# Mutating an antibody Fv against a Paenibacillus PepSY domain-containing protein

An arginine at the end of a helix was the most distinctive residue of the site studied on this target, a PepSY domain-containing protein from Paenibacillus. The starting antibody Fv met it with two aromatic rings, a salt bridge and a hydrogen bond to its backbone. All structures and effects on binding below are a model's predictions, presumably reasonable but never measured.

Target sequence: MIKYAMIMLLLTTALLSGCDHSEDNKQAIISEEQAVQIVQQYEERNNRFGELKIVAVEHTGHQYKVTWERKSNCESGTHILEDRDGQIVNSTVSIC

Starting design: VH: QITLKESGPTLVKPTQTLTLTCTVSGFSLSFNSVHWIRQPPGKALEWLGVIWFDNYKNYNAAFMSRLTITKDNSKNQVVLTMNNMDPVDTATYYCARNKDLGLEIGYWGQGTLVTVSS VL: DIQMTQSPSSLSASVGDRVTITCKASQDIRKYLAWYQQKPGKAPKLLIYDASSRATGVPDRFSGSGYGTDFTFTISSLQPEDIATYFCQQQAINSLTFGQGTKLEIK

Computed backbone of the complex, before any changes:
């Protein structure tokens, strides 16, 4: 229901907007490399102490699960990202 | 080819608001962050702030009361707004991007000199 | 904030000399220090990051070392085109800070 409403709104907006040629708006999904870059920037923004390592990247169910660690701090965690835009929607952190 | 270019007024009167636009090319603002850095003539570089890929912002505490950074990812533009300009704010203003994921700056605009004078 | 203190503020040397510039951080920044070259009227150019890693295209005569609070930048054999002001920058926290610069001249 919501998906059809969103599609109908987009079609109506395009028809009302006329000849908008924004044809290059497009990755259908972000790449694995982009998902890793998002997690790296997010983690490095807040703390550069403890070497950050990306341990795993899994792509399932339209989401990336990116696993990271900072071994010297005994820290590890995950970020769950939407594959359509890279938005972080869930995060976990574990310490020893 | 990664480029950044500053544009805006080169002369501003005291108390006026400065607005500078950084136009970027060769990378996406959806996945990269842009800094504003200035350099008064003959003086050290001063970091003003950053707008991150996810629209999060950090500002230098010394400027944060009069500083706003915004962006439009679809236009490849980052905008600096700085209120209540004073002659001591005369400087070359740069927009710049991190080299990669660290905080070192790998790509600089050519800079624009802004003079604040009555 | 992390303060960066650079010395000397100016330096005069002959072509072929070994040039050394130091940078001291007000707190431990581990390896997270960058060095820049800036020629008059131009933007800075990144030379060294992570204390000792050369940026792409930077000649081998430029090097860096250090860890913690005390860092050194070296030009092993000064060339005429190396006349510039050199700056350090801490890369440890996102409130970026720069050294005041060292102006290098040929005598």
């Amino acid at each position: 229901m919501i998906k059809y409403a969103m599609i109908m709104l987009l079609l109506t907006t395009a028809l009302l907007s006329g000849c908008d040629h924004s044809e290059d708006n497009k990755q259908a999904i972000i790449s694995e490399e982009q998902a890793v870059q998002i997690v790296q920037q997010y983690e490095e923004r807040n703390n550069r102490f403890g070497e950050l390592k990306i341990v795993a990247v899994e792509h399932t169910g339209h989401q990336y699960k990116v696993t990271w660690e900072r071994k010297s701090n005994c820290e590890s965690g995950t970020h769950i990202l939407e594959d359509r835009d890279g938005q972080i929607v869930n995060s976990t952190v574990s310490i020893c | 080819q990664i480029t950044l270019k500053e544009s805006g007024p080169t002369l501003v009167k005291p108390t006026q608001t400065l607005t500078l636009t950084c136009t970027v090319s060769g990378f996406s603002l959806s996945f990269n962050s842009v800094h504003w850095i200035r350099q008064p003539p003959g003086k050290a570089l001063e970091w003003l702030g950053v707008i991150w890929f996810d629209n999060y912002k950090n500002y230098n505490a010394a400027f944060m009361s009069r500083l706003t950074i915004t962006k439009d990812n679809s236009k490849n533009q980052v905008v600096l707004t700085m209120n209540n300009m004073d002659p001591v704010d005369t400087a070359t203003y740069y927009c710049a991007r991190n080299k990669d994921l660290g905080l070192e700056i790998g790509y600089w605009g050519q800079g624009t000199l802004v003079t604040v004078s009555s | 904030d992390i303060q960066m203190t650079q010395s000397p503020s100016s330096l005069s040397a002959s072509v072929g000399d070994r040039v050394t510039i130091t940078c001291k951080a007000s707190q431990d920044i581990r390896k997270y220090l960058a060095w820049y070259q800036q020629k008059p009227g131009k933007a800075p150019k990144l030379l060294i990051y992570d204390a000792s890693s050369r940026a792409t295209g930077v000649p081998d005569r430029f090097s860096g070392s250090g860890y913690g609070t005390d860092f050194t930048f070296t030009i092993s054999s000064l060339q005429p085109e190396d006349i510039a002001t050199y700056f350090c920058q801490q890369q440890a926290i996102n409130s970026l800070t720069f050294g005041q610069g060292t102006k290098l001249e040929i005598k």

Numbering runs sequentially along each chain, and residues without a VH or VL label belong to the target. The site comprised a helical face from Q34 to R45, the following loop carrying N46, R48 and F49, and neighbouring loops around I30 and G86. Each round mutated the best design so far, called the baseline.

## Round 1: VH N58D

VH N58, in CDR-H2, only grazed R45. Replacing it with aspartate left computed binding essentially level, and the baseline stayed. The aspartate found no lasting contact, so its charge was probably too poorly placed to benefit from the arginine.

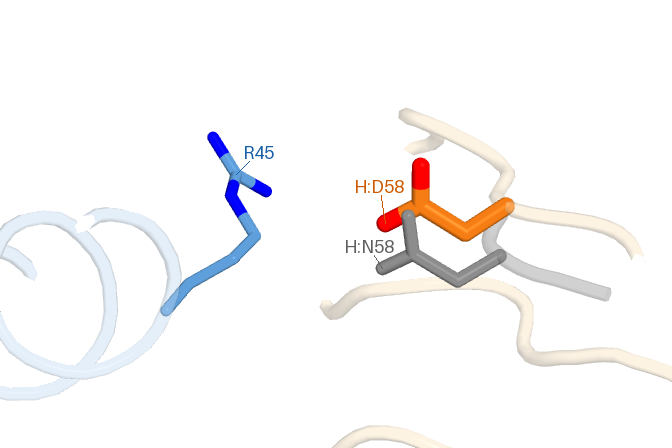
VH N58D beside R45, with the old side chain gray, the new one orange and the target in blue. Each close-up shows one of several predicted models, with close polar atoms joined by dashes; a bond that most other predictions lack is treated as absent in the text.

## Round 2: VH L101F, VL R30Y and VL L96Y

VH L101 in CDR-H3 rested against Q40 and Q41, VL R30 in CDR-L1 lay on F49, and VL L96 in CDR-L3 had no consistent partner. With all three made aromatic, the design outperformed the baseline in silico and replaced it.

VH F101 now touched E33, VL Y30 stayed on F49, and VL Y96 hydrogen-bonded to the R45 backbone. VH Y56 and VH N58 gained hydrogen bonds to N46, while two to R48 disappeared. Broader rings and a new hydroxyl donor may have helped, but no single mutation could be credited.

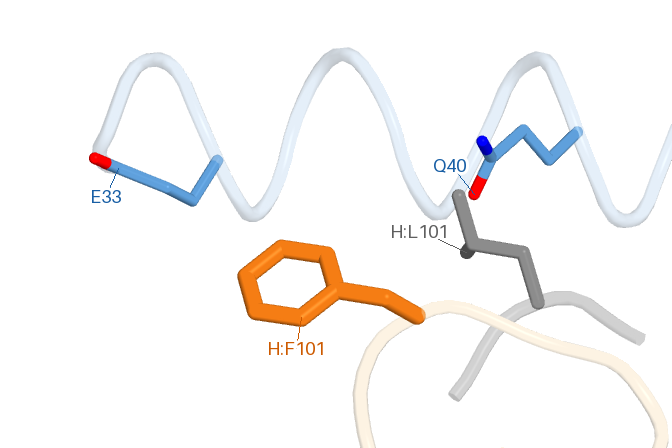
VH L101F with E33 and Q40, the old binder laid onto the new pose.

## Round 3: VH N32A

In CDR-H1, VH N32 made glancing contact with Q37 and Q41. Computed binding went up when it was trimmed to alanine, and the mutation was carried forward.

The alanine had no regular target contact, but its surroundings adjusted. VH F101 gained Q34 and Q37, VH F53 exchanged Q41 for G86, and VH F31 let go of I38 and Q41. Removing an underused polar group perhaps let the nearby rings settle more favourably.

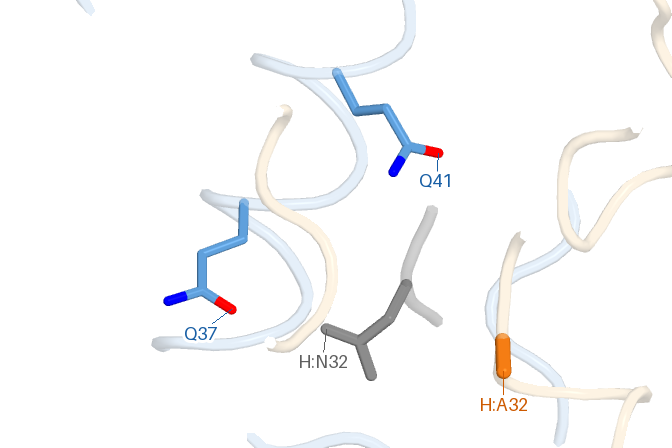
VH N32A near Q37 and Q41.

## Round 4: VH F53L

The ring of VH F53, in CDR-H2, spanned I38 and G86. The leucine variant underperformed by a wide margin in silico and was dropped.

Leucine touched I38 and Q41 but no longer G86. VH F101 lost Q34, I38 and its backbone hydrogen bond to Q41, although VH E104 gained a salt bridge with R48. Hydrophobicity alone seemed insufficient here, and the ring's reach probably helped position CDR-H3 as well.

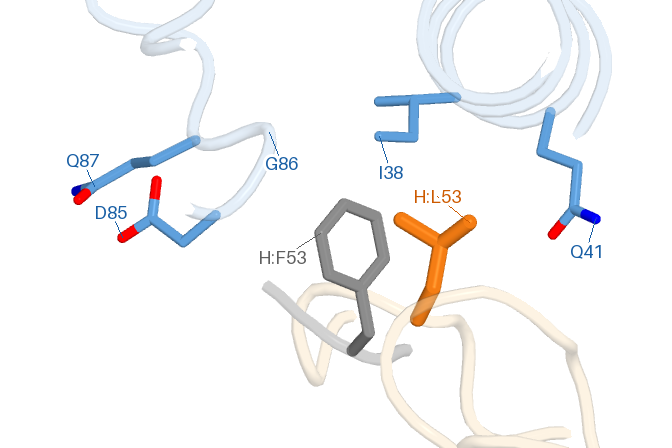
VH F53L among I38, Q41, D85, G86 and Q87.

## Round 5: VL Y30L

VL Y30 lay against F49. With leucine in its place, computed binding went down, so the tyrosine was kept.

Leucine still reached F49, but a branched side chain may cover a phenyl ring less well than another ring does. Distant contacts also changed, with VH F31 leaving D85 and VH F53 leaving G86, so the cost may not have been purely local.

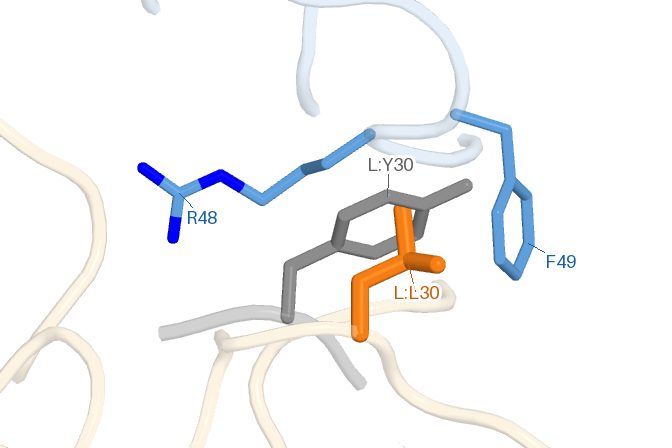
VL Y30L beside R48 and F49.

## Round 6: VH Y56W

VH Y56, in CDR-H2, leaned on R45 and N46 and hydrogen-bonded to the latter. Tryptophan sent computed binding sharply down and was not retained.

It kept only R45, and the pose shifted, taking VH F53 off G86 and VH F101 off Q34 and I38. The bulkier indole, lacking tyrosine's hydroxyl, apparently could not serve both target residues at once.

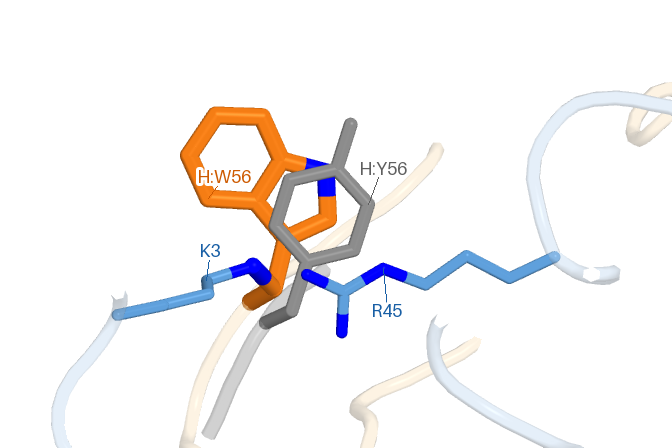
VH Y56W with K3 and R45, the old binder laid onto the new pose.

## Round 7: VH S33D, VH W52M and VL A92V

VH S33 in CDR-H1 brushed Q41, VH W52 in CDR-H2 covered Q41 and R45, and VL A92 in CDR-L3 shared a main-chain hydrogen bond with R48. The triple mutant greatly underperformed in silico, leaving the baseline in place.

It could not be placed reliably on the target, so there were no new contacts to interpret. Losing the broad indole against R45 was a plausible cause, though the added charge or the branched valine could also have contributed.

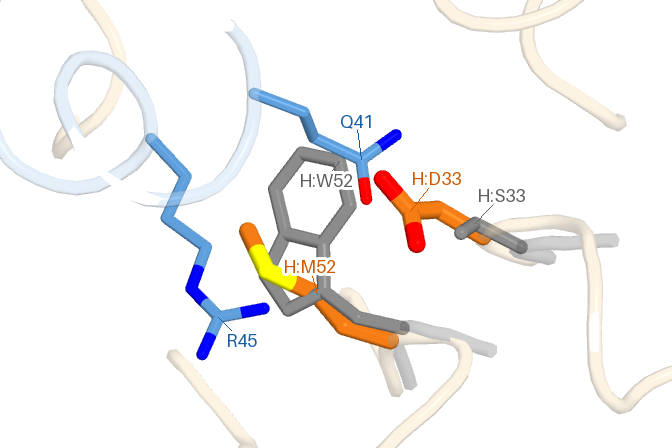
VH W52M and VH S33D with Q41 and R45, the variant laid onto the earlier design's pose.

## Round 8: VH D54Y

VH D54, in CDR-H2, formed the salt bridge with R45. On mutation to tyrosine, computed binding went down steeply, and the aspartate stayed.

Again no trustworthy pose emerged, this time after a single mutation. The charge pair probably anchored CDR-H2 on the helix, although tyrosine's bulk may have done harm of its own.

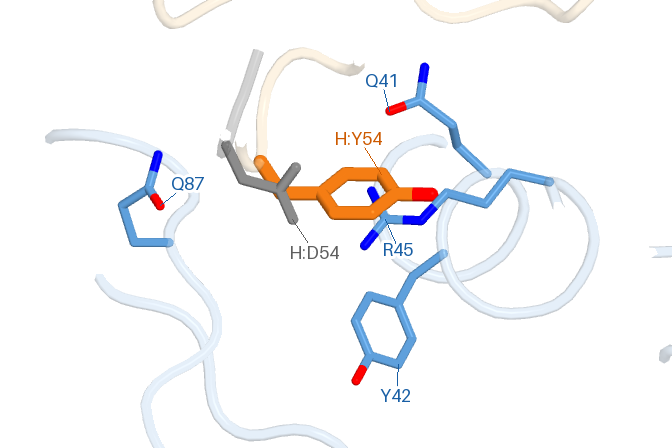
VH D54Y with Q41, Y42, R45 and Q87, the variant laid onto the earlier design's pose.

## Round 9: VH N58E, VH F101I and VL Y32F

VH N58 hydrogen-bonded to N46, and VL Y32 in CDR-L1 rested on R48. VH F101 contacted I30, Q34, Q37 and I38, with its backbone bonded to Q41. Together the mutations underperformed heavily in silico and were discarded.

In a shifted pose, VH E58 had no stable partner, VH I101 moved along the helix to Q40, Q41 and E44, and VL F32 remained on R48. VH Y56 also lost its bond to N46. The contacts suggested the VH mutations as the cause, without isolating either.

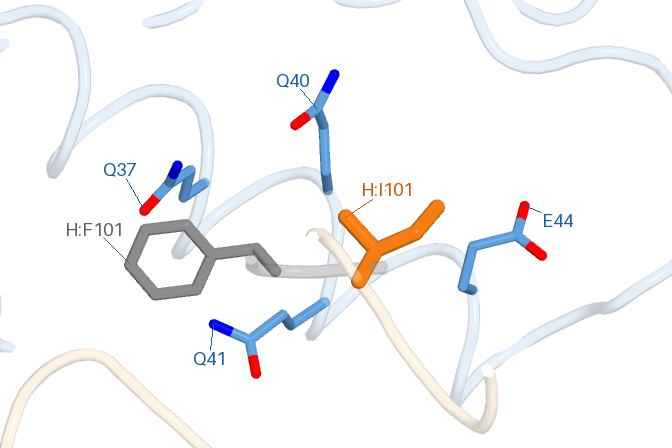
VH F101I with Q37, Q40, Q41 and E44, the old binder laid onto the new pose.

## Round 10: VH F53Y, VH L103P and VL Y96W

VH F53 touched I38 and G86, VH L103 in CDR-H3 lay across Q41, E44, R45 and R48, and VL Y96 bonded to the R45 backbone. Computed binding went far down for this combination, and the baseline held.

VH Y53 traded G86 for Q41, VH P103 retained only R48, and VL W96 made no persistent contact. The loss of packing and of a hydrogen bond probably added up. As in round 4, a new salt bridge from VH E104 to R48 did not compensate.

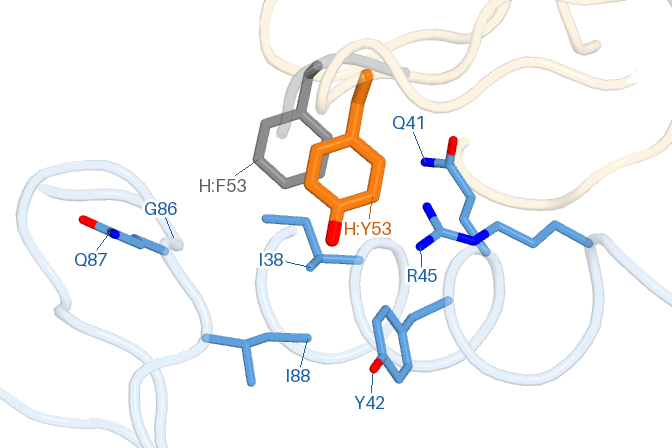
VH F53Y among I38, Q41, Y42, R45, G86, Q87 and I88.

## Round 11: VH L103F

VH L103, still lying across Q41, E44, R45 and R48, was next mutated alone. The phenylalanine variant outperformed in silico and became the baseline.

The ring touched the same residues, while VL N94 lost its contacts with N46, so the contacts alone did not explain the gain. A larger, flatter side chain may have covered the aliphatic stems of these long polar residues more fully.

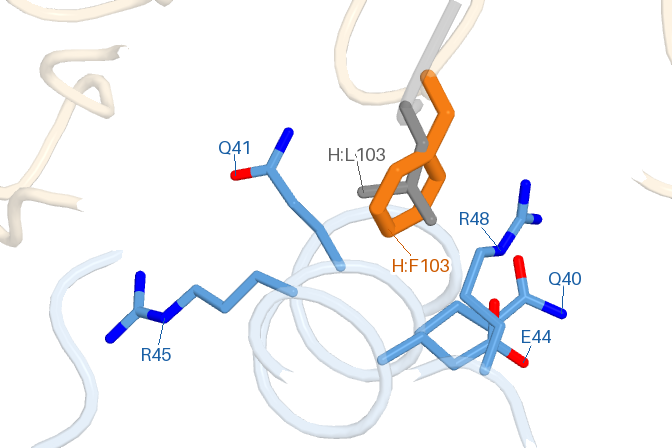
VH L103F against Q40, Q41, E44, R45 and R48.

## Round 12: VH K99P, VH F103L and VL I93T

VH K99 in CDR-H3 had no sustained target contact, VH F103 covered Q41, E44, R45 and R48, and VL I93 in CDR-L3 touched N47 and F49. This set drove computed binding down substantially and was not kept.

VH P99 remained without a partner, VH L103 missed R45, and VL T93 kept only F49. VH F101 also left I30 and Q34. Reversing round 11 likely explained part of the loss, and proline may have distorted CDR-H3.

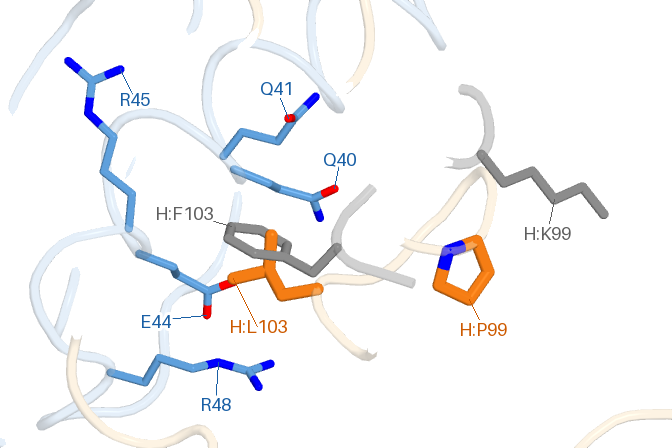
VH F103L and VH K99P with Q40, Q41, E44, R45 and R48.

## Round 13: VH S33Q, VH F53L and VH F103H

VH S33 skimmed Q41, VH F53 bridged I38 and G86, and VH F103 occupied its patch between Q41 and R48. In silico the variant underperformed severely, so the baseline was unchanged.

VH Q33 hydrogen-bonded to Q41 and VH H103 to E44, but the histidine gave up Q41 and R45, and VH L53 again missed G86. Since VH F53L had been very costly alone, it could account for the result, and the added hydrogen bonds evidently did not offset the losses.

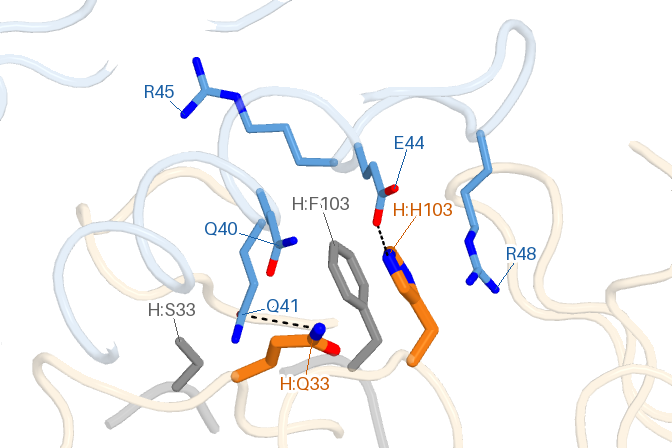
VH F103H and VH S33Q with Q40, Q41, E44, R45 and R48.

## Round 14: VL Y96R

VL Y96 hydrogen-bonded to the backbone of R45. Arginine performed about equally in silico and was not adopted.

It bonded to the same backbone, as VL N94 now did too, while VL I93 lost N47. A donor able to reach that backbone seemed to matter more than aromaticity, consistent with tryptophan's failure to make contact in round 10.

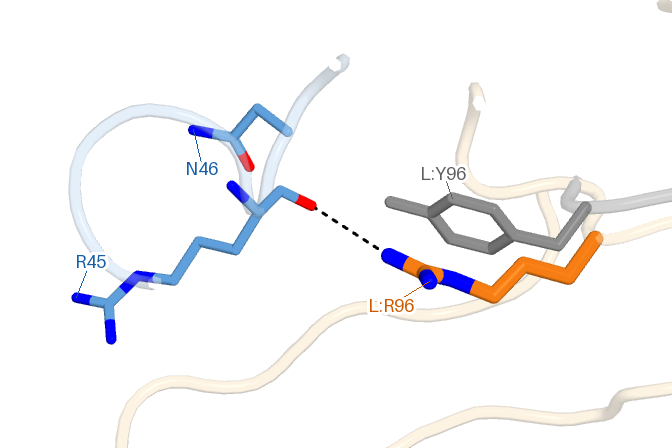
VL Y96R beside R45 and N46.

## Round 15: VH G102S

VH G102, between the two phenylalanines of CDR-H3, made only marginal contact with Q41. Serine brought no appreciable change in computed binding, and the glycine remained.

The serine lightly touched Q37 and Q41, and the VH F101 backbone gained a hydrogen bond to Q37. There appeared to be room for a small side chain, but little to gain from it.

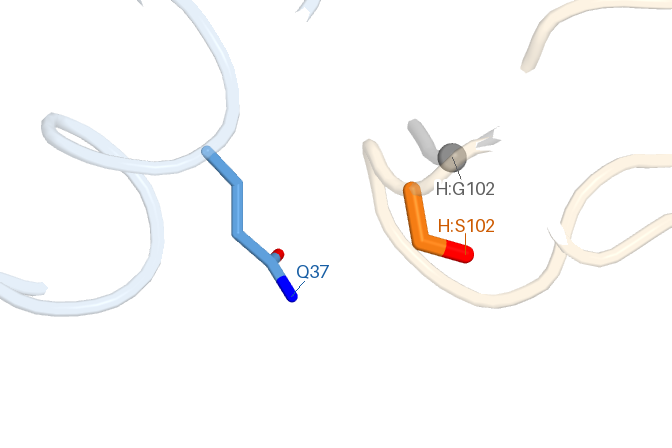
VH G102S near Q37.

## The final design and what the target favours

The best design came from round 11 and carried VH N32A, VH L101F, VH L103F, VL R30Y and VL L96Y. It far outperformed the starting Fv in silico, and its interface was predicted with confidence.

Final design: VH: QITLKESGPTLVKPTQTLTLTCTVSGFSLSFASVHWIRQPPGKALEWLGVIWFDNYKNYNAAFMSRLTITKDNSKNQVVLTMNNMDPVDTATYYCARNKDFGFEIGYWGQGTLVTVSS VL: DIQMTQSPSSLSASVGDRVTITCKASQDIYKYLAWYQQKPGKAPKLLIYDASSRATGVPDRFSGSGYGTDFTFTISSLQPEDIATYFCQQQAINSYTFGQGTKLEIK

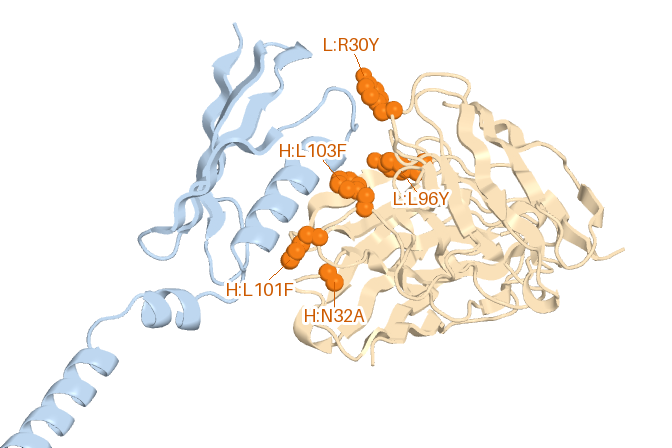
The whole final complex, with the target pale blue, the binder pale orange and side chains that differ from the start as orange spheres.

The predictions favoured a binder that surrounded R45, with aspartate at VH 54 for the salt bridge, tryptophan at VH 52, and tyrosine at VH 56, which joined VH N58 in bonding to N46. Either tyrosine or arginine at VL 96 could engage the R45 backbone.

Around this centre they favoured rings: phenylalanine at VH 53 for I38 and G86, at VH 103 for the patch from Q41 to R48 and, less certainly, at VH 101, with tyrosine at VL 30 for F49. Small residues suited VH 32 and VH 102. The changes to avoid were leucine in place of these rings, tryptophan at VH 56, tyrosine in place of the VH 54 charge and, on evidence from combined mutations only, proline in CDR-H3. Extra polar contacts did not restore computed binding when aromatic packing was lost.